Mutating a minibinder against an HTH arsR-type domain-containing protein from Methylobacteriaceae

Target sequence: MGPGTDEANAARIADLLKVAANPNRLRILYLLAEGECAVSEVEQRLGIRQPTLSQQLGELRNAEVVATRREHKVVFYSLSDPRMRALLEALDDILIAERPRRAPSRSPEARVRALGQAAQFAKVGDEP

Starting binder, 63 residues: SATAEERAENRAYLRELQRKYREVKARAEESGSEKDAQDLDWLEDIMANQYAYLKAMEEEAAQ

Modelled complex:
């Protein structure tokens, strides 16, 4: 029987998913995966208004997926749960890698690749 | 700018944080727990941030 069919493992996985299953918490988690931030930096970068921002940070701290450290009078938040980090990476890999190519991408890399393919075609066949 | 309801919500949250701070502080004085000391540090930061945020909202509304 695989680990995901075990009742205790399924409960642990579901709890982890519930932590991430809020758009504001998800945005905060992705930001903290890039590096630690003070509350003011999170507010500035994400535009989440108070009291929602502090409430969501509190929920993440209480769930032990973020840790805090104090330096002088400032508290910094960091992503501390390796399971959450792995989940965020897997979500990026799944959602971005499996996105249909029919829709135009706003990713700079996708635009550069599309332009490169057109230039390659022109170079091969249609040079006057 | 913030509405009156948003300011009231932020005041209520600050009061909730202050109440929680008093509860943890009383427990920390009794226990000496390092976890409680860390929780107090965190609550002090959040309360200070909420206070400054609410003050800015109230000053903007008074303009």
């Amino acid at each position: 029987m695989g680990p995901g069919t075990d009742e205790a493992n399924a409960a642990r996985i579901a709890d982890l998913l519930k932590v991430a299953a809020n758009p504001n918490r998800l945005r905060i988690l992705y930001l903290l995966a890039e590096g630690e931030c003070a509350v003011s930096e999170v507010e500035q970068r994400l535009g989440i208004r108070q009291p929602t921002l502090s409430q969501q940070l509190g929920e993440l701290r209480n769930a032990e997926v973020v840790a805090t450290r104090r330096e002088h009078k400032v508290v910094f938040y960091s992503l501390s749960d390796p399971r959450m980090r792995a989940l965020l990476e897997a979500l990026d890999d799944i959602l971005i890698a499996e996105r249909p190519r029919r829709a135009p991408s706003r990713s700079p890399e996708a635009r550069v690749r599309a332009l490169g393919q057109a230039a390659q075609f022109a170079k091969v066949g249609d040079e006057p | 700018s913030a509405t009156a309801e948003e300011r009231a919500e932020n005041r209520a949250y600050l009061r909730e944080l202050q109440r929680k701070y008093r509860e943890v502080k009383a427990r920390a004085e009794e226990s000496g727990s390092e976890k409680d000391a860390q929780d107090l540090d965190w609550l002090e930061d959040i309360m200070a941030n909420q206070y400054a945020y609410l003050k800015a909202m109230e000053e903007e509304a008074a303009q």

The site on the target takes in the loop residues R49 and Q50, a helical stretch from P51 to R61, the nearby helical residues V39, S40 and E43, and a strand-and-loop surface from T68 to Y77. The starting binder meets it with two helices, helix 1 lying against target R49 to Q55 and helix 2 reaching from target R61 and the strands across to target Q50. All structures and outcomes here are predictions from a structural model, plausible but unverified by experiment. Mutations are always in the binder, and each mutant is made from and compared with the best design so far, called the template.

Mutant 1. Y13F removes the hydroxyl from a helix 1 tyrosine that rests on target P51, S54 and Q55. In this variant, predicted recognition of the target is essentially intact. The phenylalanine covers the same residues, which suggests that the ring does the packing and the hydroxyl adds little. The template keeps Y13.

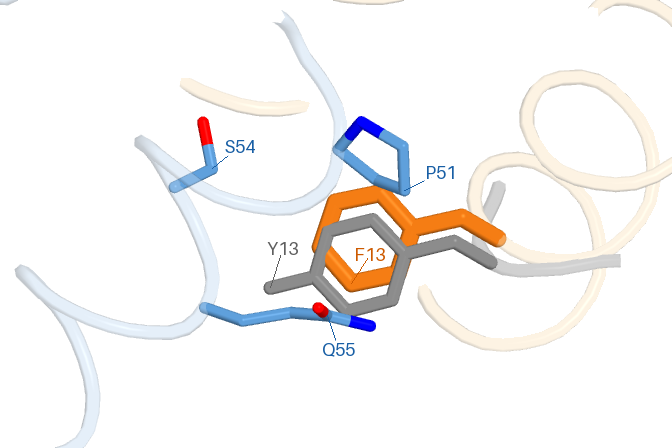
Y13F beside target P51, S54 and Q55, with the old side chain in gray, the new one in orange and the target residues in blue. Dashes in these pictures mark polar contacts in a single prediction; a bond that most other predictions lack is treated as absent in the text.

Mutant 2. Y13T/D39Q replaces the same ring with a short branched side chain and neutralizes the helix 2 aspartate that pairs with target R61. Computed affinity is far lower than the template's, and the mutant is dropped. It has no reliable placement on the target, so its contacts cannot be read. Losing the ring's packing and a salt bridge together is a plausible cause, but the two cannot be separated.

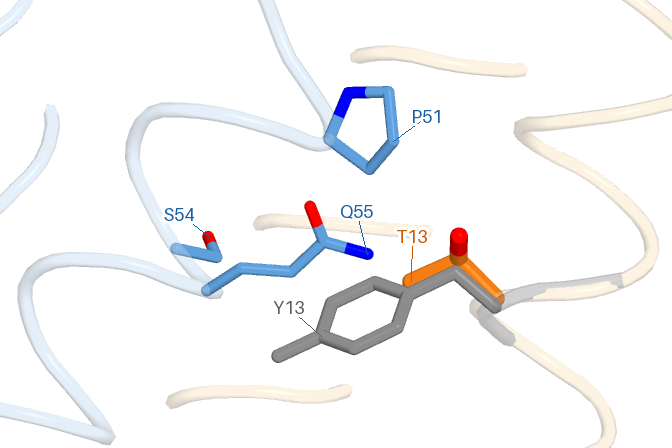
Y13T, with the mutant overlaid on the template's pose, beside target P51, S54 and Q55.

Mutant 3. I46V trims a methyl group from a helix 2 residue that only grazes target Y77. Predicted binding surpasses that of the template, and V46 is carried forward. The valine is just as marginal a contact, while the neighboring binder D45 now leans on target R70. The smaller side chain may let the helix settle against the strands, though its own contacts do not explain the gain.

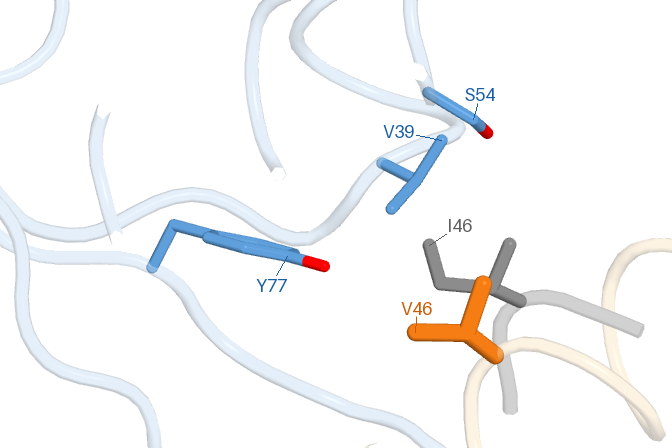
I46V with target V39, S54 and Y77.

Mutant 4. Y13H/W42F shrinks an aromatic residue on each helix. Binder Y13 covers target P51, S54 and Q55, while binder W42 lies against target G58, R61 and T68 and hydrogen-bonds to Y77. Carrying both mutations, the binder is expected to attach less firmly, so the template stands. H13 stays on target P51 and Q55 and hydrogen-bonds to S54, and F42 touches target L57, G58, R61 and Y77 but has no ring NH to donate. Contacts also shift elsewhere: binder E44 gains a salt bridge to target R70, for example, and binder N10 loses its bond to the target Q50 backbone. The smaller rings may fit less well, but neither can be blamed individually.

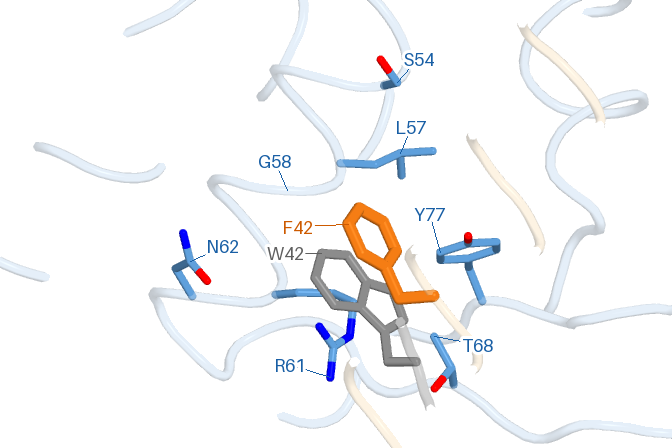
W42F among target S54, L57, G58, R61, N62, T68 and Y77.

Mutant 5. N49Y puts a large aromatic side chain on helix 2, where the asparagine has no consistent contact with the target. With this mutation, recognition is predicted to improve, and Y49 joins the template. The tyrosine reaches target V39, and the adjacent binder Q50 gains a hydrogen bond to target S54. The likely benefit is that the ring covers a hydrophobic side chain that the short, polar asparagine leaves unused.

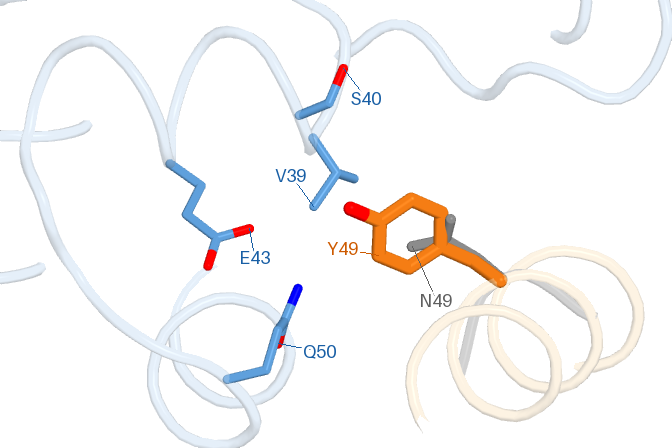
N49Y with target V39, S40, E43 and Q50.

Mutant 6. Q50N shortens the binder glutamine that hydrogen-bonds to target S54 and to the target's own Q50. The modelled hold on the target is about unchanged, and the template keeps its glutamine. The asparagine retains only the bond to target S54. Elsewhere, binder D41 pairs with target R70 and binder Y49 extends onto target S40, but binder N10 leaves target P51 and binder Y53 loses its bond to target E43. These gains and losses seem to cancel.

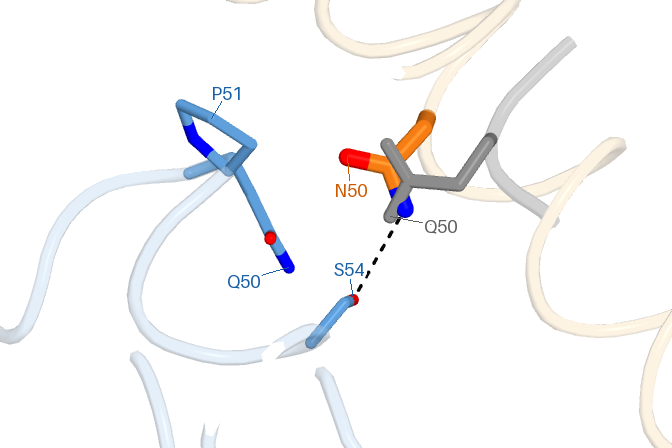
Binder Q50N with target Q50, P51 and S54.

Mutant 7. E9Q/E16L/Y53M alters both helices. On helix 1, E9 rests on target P51 and E16 brushes target Q55. On helix 2, Y53 lies against target Q50 and hydrogen-bonds to target E43. In this variant, predicted recognition is poorer, and none of the mutations is kept. Q9 still meets target P51, L16 finds no lasting partner, and M53 touches target Q50 but cannot bond to the glutamate. The missing tyrosine is a reasonable suspect, although the removal of two negative charges could also contribute.

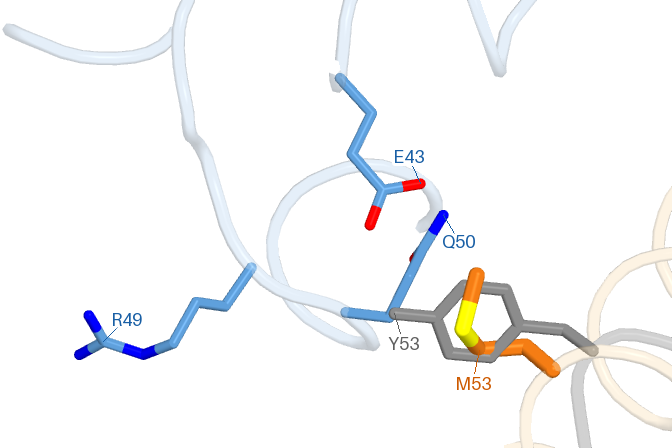
Y53M with target E43, R49 and Q50.

Mutant 8. W42E/Y53L removes two rings from helix 2. Binder W42 covers target G58 and R61 and bonds to Y77, and binder Y53 engages target E43 and Q50. Predicted affinity falls far below that of the template, which is retained. No dependable bound arrangement emerges. Glutamate is presumably a poor substitute for a broad indole lying over a glycine, and leucine lacks the tyrosine's reach and hydroxyl, but each mutation's share of the loss is unknown.

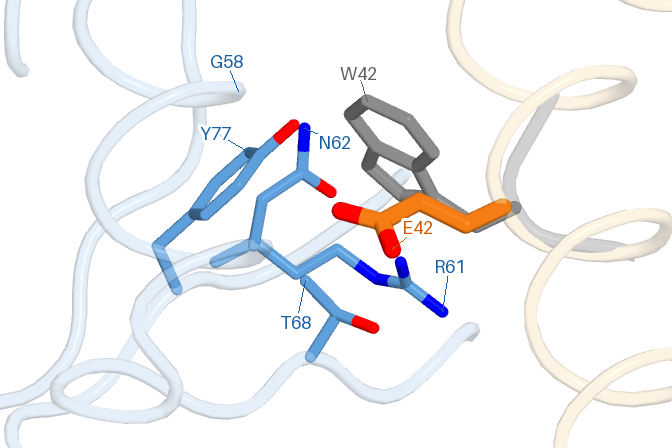
W42E, with the mutant overlaid on the template's pose, beside target G58, R61, N62, T68 and Y77.

Mutant 9. Y13Q/K35R/D39T changes the ring over target P51, S54 and Q55, a helix 2 lysine that hardly reaches target E64, and the aspartate paired with target R61. Computed binding trails that of the template, so the mutant is set aside. Q13 touches target P51 and Q55 and hydrogen-bonds to S54 and Q55. R35 forms a salt bridge with target E64 but sits near the positive target R61, to which T39 offers only a hydrogen bond. Binder Q50 also loses its bond to target S54. The new polar contacts apparently do not repay the loss of the ring and the original charge pair.

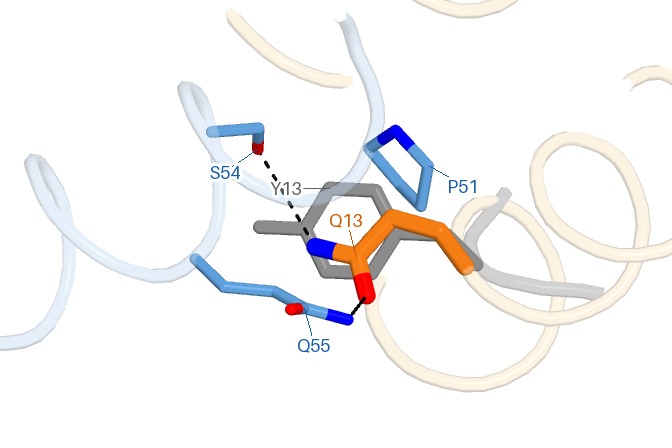
Y13Q with target P51, S54 and Q55.

Mutant 10. N10Q/Y13F/Q50N combines two earlier mutations with a longer amide in place of binder N10, which touches target Q50 and P51 and bonds to the target Q50 backbone. Binder Y13 covers target P51, S54 and Q55, and binder Q50 bonds to target Q50 and S54. Carrying all three, the binder is predicted to attach more firmly, and this becomes the template. F13 preserves the ring's packing, N50 lies against target Q50 and bonds to target S54, and Q10 only skims the surface. Binder D41 gains a salt bridge to target R70 as binder D45 loses one, and binder Y53 gives up its bond to target E43. Y13F and Q50N each make little difference alone, so the gain may come from N10Q or from the combination. The contacts offer no clear explanation.

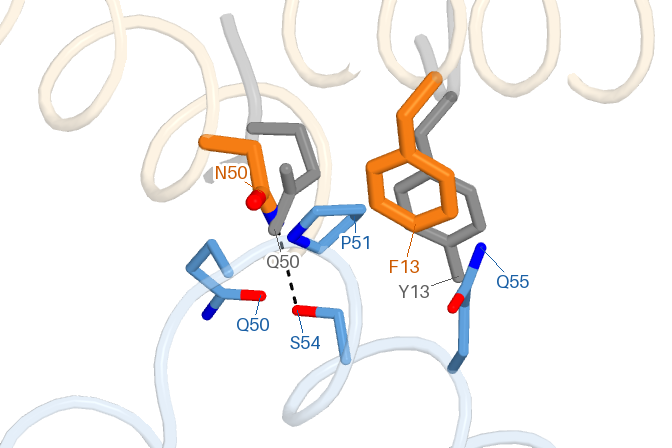
Binder Y13F and Q50N with target Q50, P51, S54 and Q55.

Mutant 11. Q10S shortens the newly placed glutamine, which makes only glancing contact with target Q50 and P51. With this change, recognition is expected to deteriorate, so Q10 stays. Serine brushes the same residues, leaving the loss unexplained by contacts. One possibility is that glutamine, which favors helices more than serine or asparagine does, helps keep helix 1 in shape.

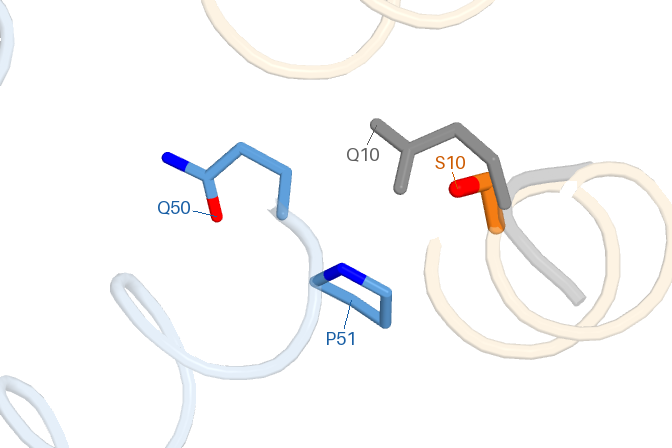
Q10S with target Q50 and P51.

Mutant 12. A2Y/Q10R/Y49D changes an alanine in the binder's N-terminal loop that grazes target R49, the glutamine near target Q50 and P51, and the tyrosine that now spans target V39, S40 and Q50 and bonds to E43. The predicted hold on the target is far weaker, and the template is unchanged. The mutant cannot be placed with any confidence. An aspartate at binder position 49 would remove the ring and bring negative charge toward target E43, while an arginine at position 10 might be repelled by target R49. Either or both could be responsible.

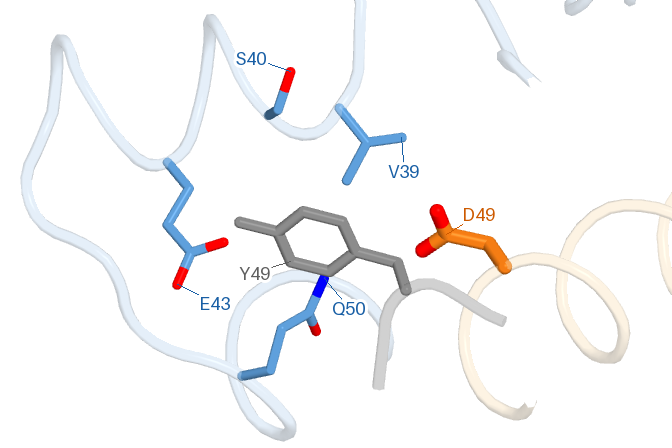
Y49D with target V39, S40, E43 and Q50.

Mutant 13. D45G/M57E removes a helix 2 side chain that rests on target V75 and puts a carboxylate in place of a methionine that scarcely meets target R49. In this variant, computed recognition is better, and both mutations are carried forward. E57 forms a salt bridge with target R49, while G45 lies in light contact with target R70, K73 and V75. The backbone of binder D41 now bonds to target R70, binder Q10 bonds to the target Q50 backbone, and binder W42 shifts its packing from target Y77 to T68. The new charge pair may help, and glycine may let the helix approach the strands, but neither mutation is tested alone.

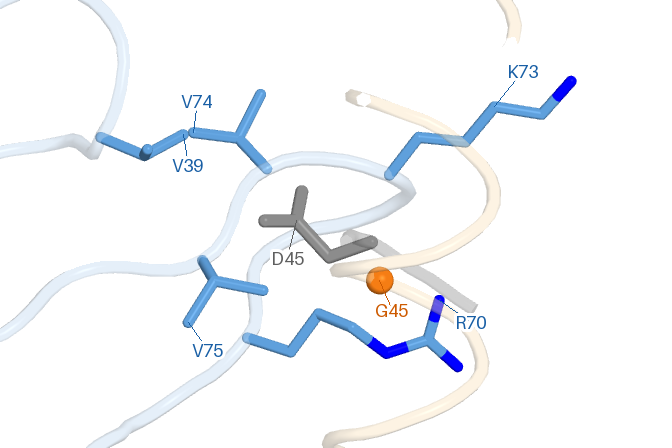
D45G with target V39, R70, K73, V74 and V75.

Mutant 14. F13V/Y49Q/Y53E replaces three rings. F13 covers target P51, S54 and Q55; Y49 covers target V39, S40 and Q50 and bonds to E43; and Y53 lies on target E43 and Q50, bonding to the latter's backbone. Predicted affinity is far lower than the template's, and the mutant is discarded. V13 reaches only target P51, and Q49 only target V39. E53 still touches and hydrogen-bonds to target Q50, but brings its charge close to target E43. Reduced packing, compounded by repulsion, is the likely explanation.

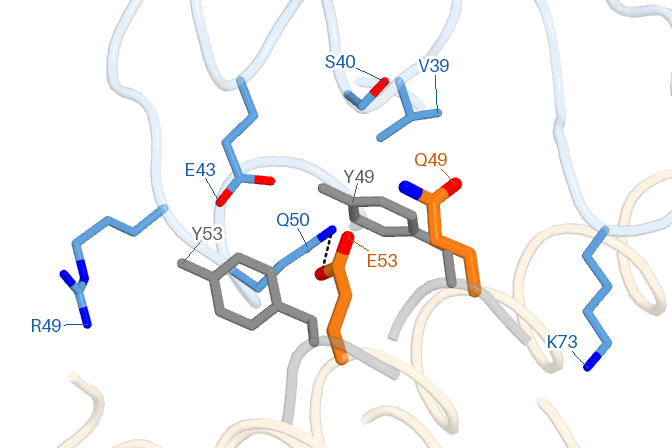
Y49Q and Y53E with target V39, S40, E43, R49, Q50 and K73.

Mutant 15. E9I/V46N/Y49I changes the glutamate on target P51, the valine lying loosely by target S54, V75 and Y77, and the tyrosine across target V39, S40, E43 and Q50. Modelled binding trails the template's by a wide margin, and nothing is kept. I9 stays on target P51, and N46 gains a hydrogen bond to target S54. I49 touches target V39 and V75 but gives up S40, Q50 and the bond to E43. Hydrophobic contact with target V39 may therefore be insufficient without the tyrosine's length and hydroxyl, although the other two mutations may share the cost.

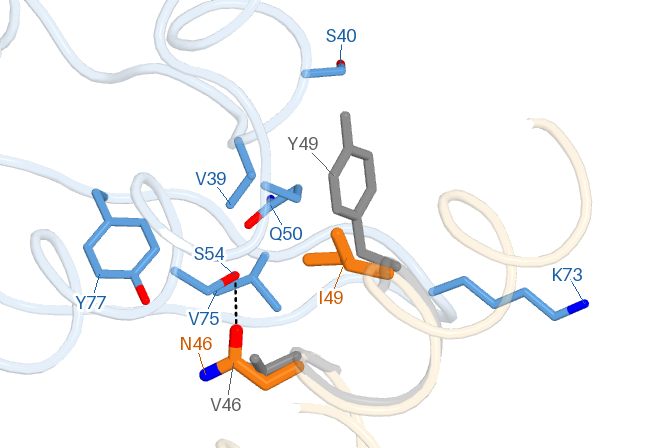
Y49I and V46N with target V39, S40, Q50, S54, K73, V75 and Y77.

Mutant 16. Y53A cuts back to a methyl group the tyrosine that lies on target E43 and Q50 and bonds to the target Q50 backbone. Carrying it, the binder is expected to attach less firmly, so Y53 stays. The alanine makes no persistent contact, and binder Q10 also loses its bond to the target Q50 backbone. As a single mutation, this is direct support for a contribution from Y53, probably through its packing and hydrogen bonding at the target loop.

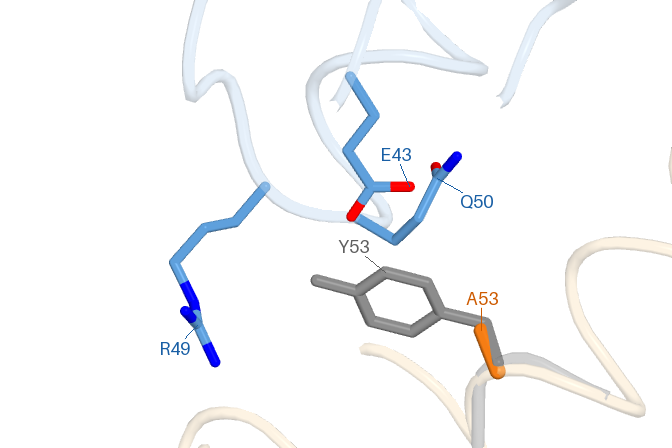
Y53A with target E43, R49 and Q50.

The best design overall is mutant 13, which carries N10Q/Y13F/D45G/I46V/N49Y/Q50N/M57E relative to the start. It is predicted to bind far better than the starting binder, and its interface is modelled with confidence.

Final binder: SATAEERAEQRAFLRELQRKYREVKARAEESGSEKDAQDLDWLEGVMAYNYAYLKAEEEEAAQ

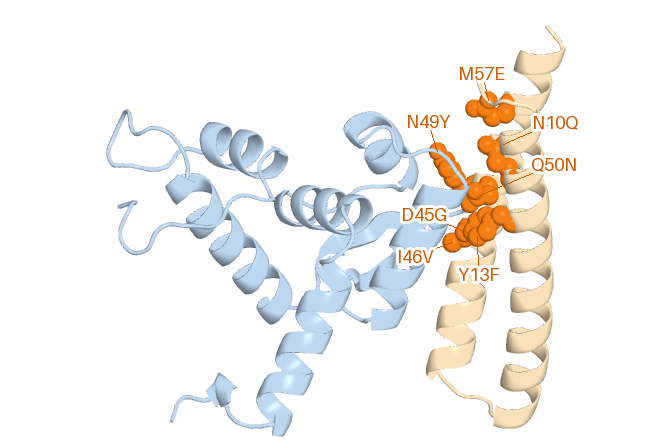
The whole final complex, with the target in pale blue, the binder in pale orange and the side chains that differ from the start as orange spheres.

Against this target, the predictions favor an interface built on aromatic side chains at binder positions 13, 42, 49 and 53. Position 13 takes phenylalanine or tyrosine over target P51, S54 and Q55. Tryptophan at 42 suits the surface at target G58 and R61 and bonds to target Y77. Tyrosines at 49 and 53 supply both packing and hydrogen bonds around target V39, S40, E43 and Q50. Single mutations support those two tyrosines, whereas the need for a ring at 13 and for tryptophan at 42 is inferred from combined mutants.

Around these rings, the favored design sets acidic residues against the target's arginines: binder E6 and E57 at target R49, binder D39 at target R61, and binder D41 and E44 at target R70. Valine is preferred to isoleucine at binder position 46, and glutamine to serine at 10. Either amide at 50 can bond to target S54, and glycine at 45 is supported only in company with E57. The predictions argue against trading the rings for smaller or more polar side chains, even where new hydrogen bonds appear, and against acidic residues at 49 or 53, near target E43. Every mutant with a large predicted loss gives up at least one of these rings.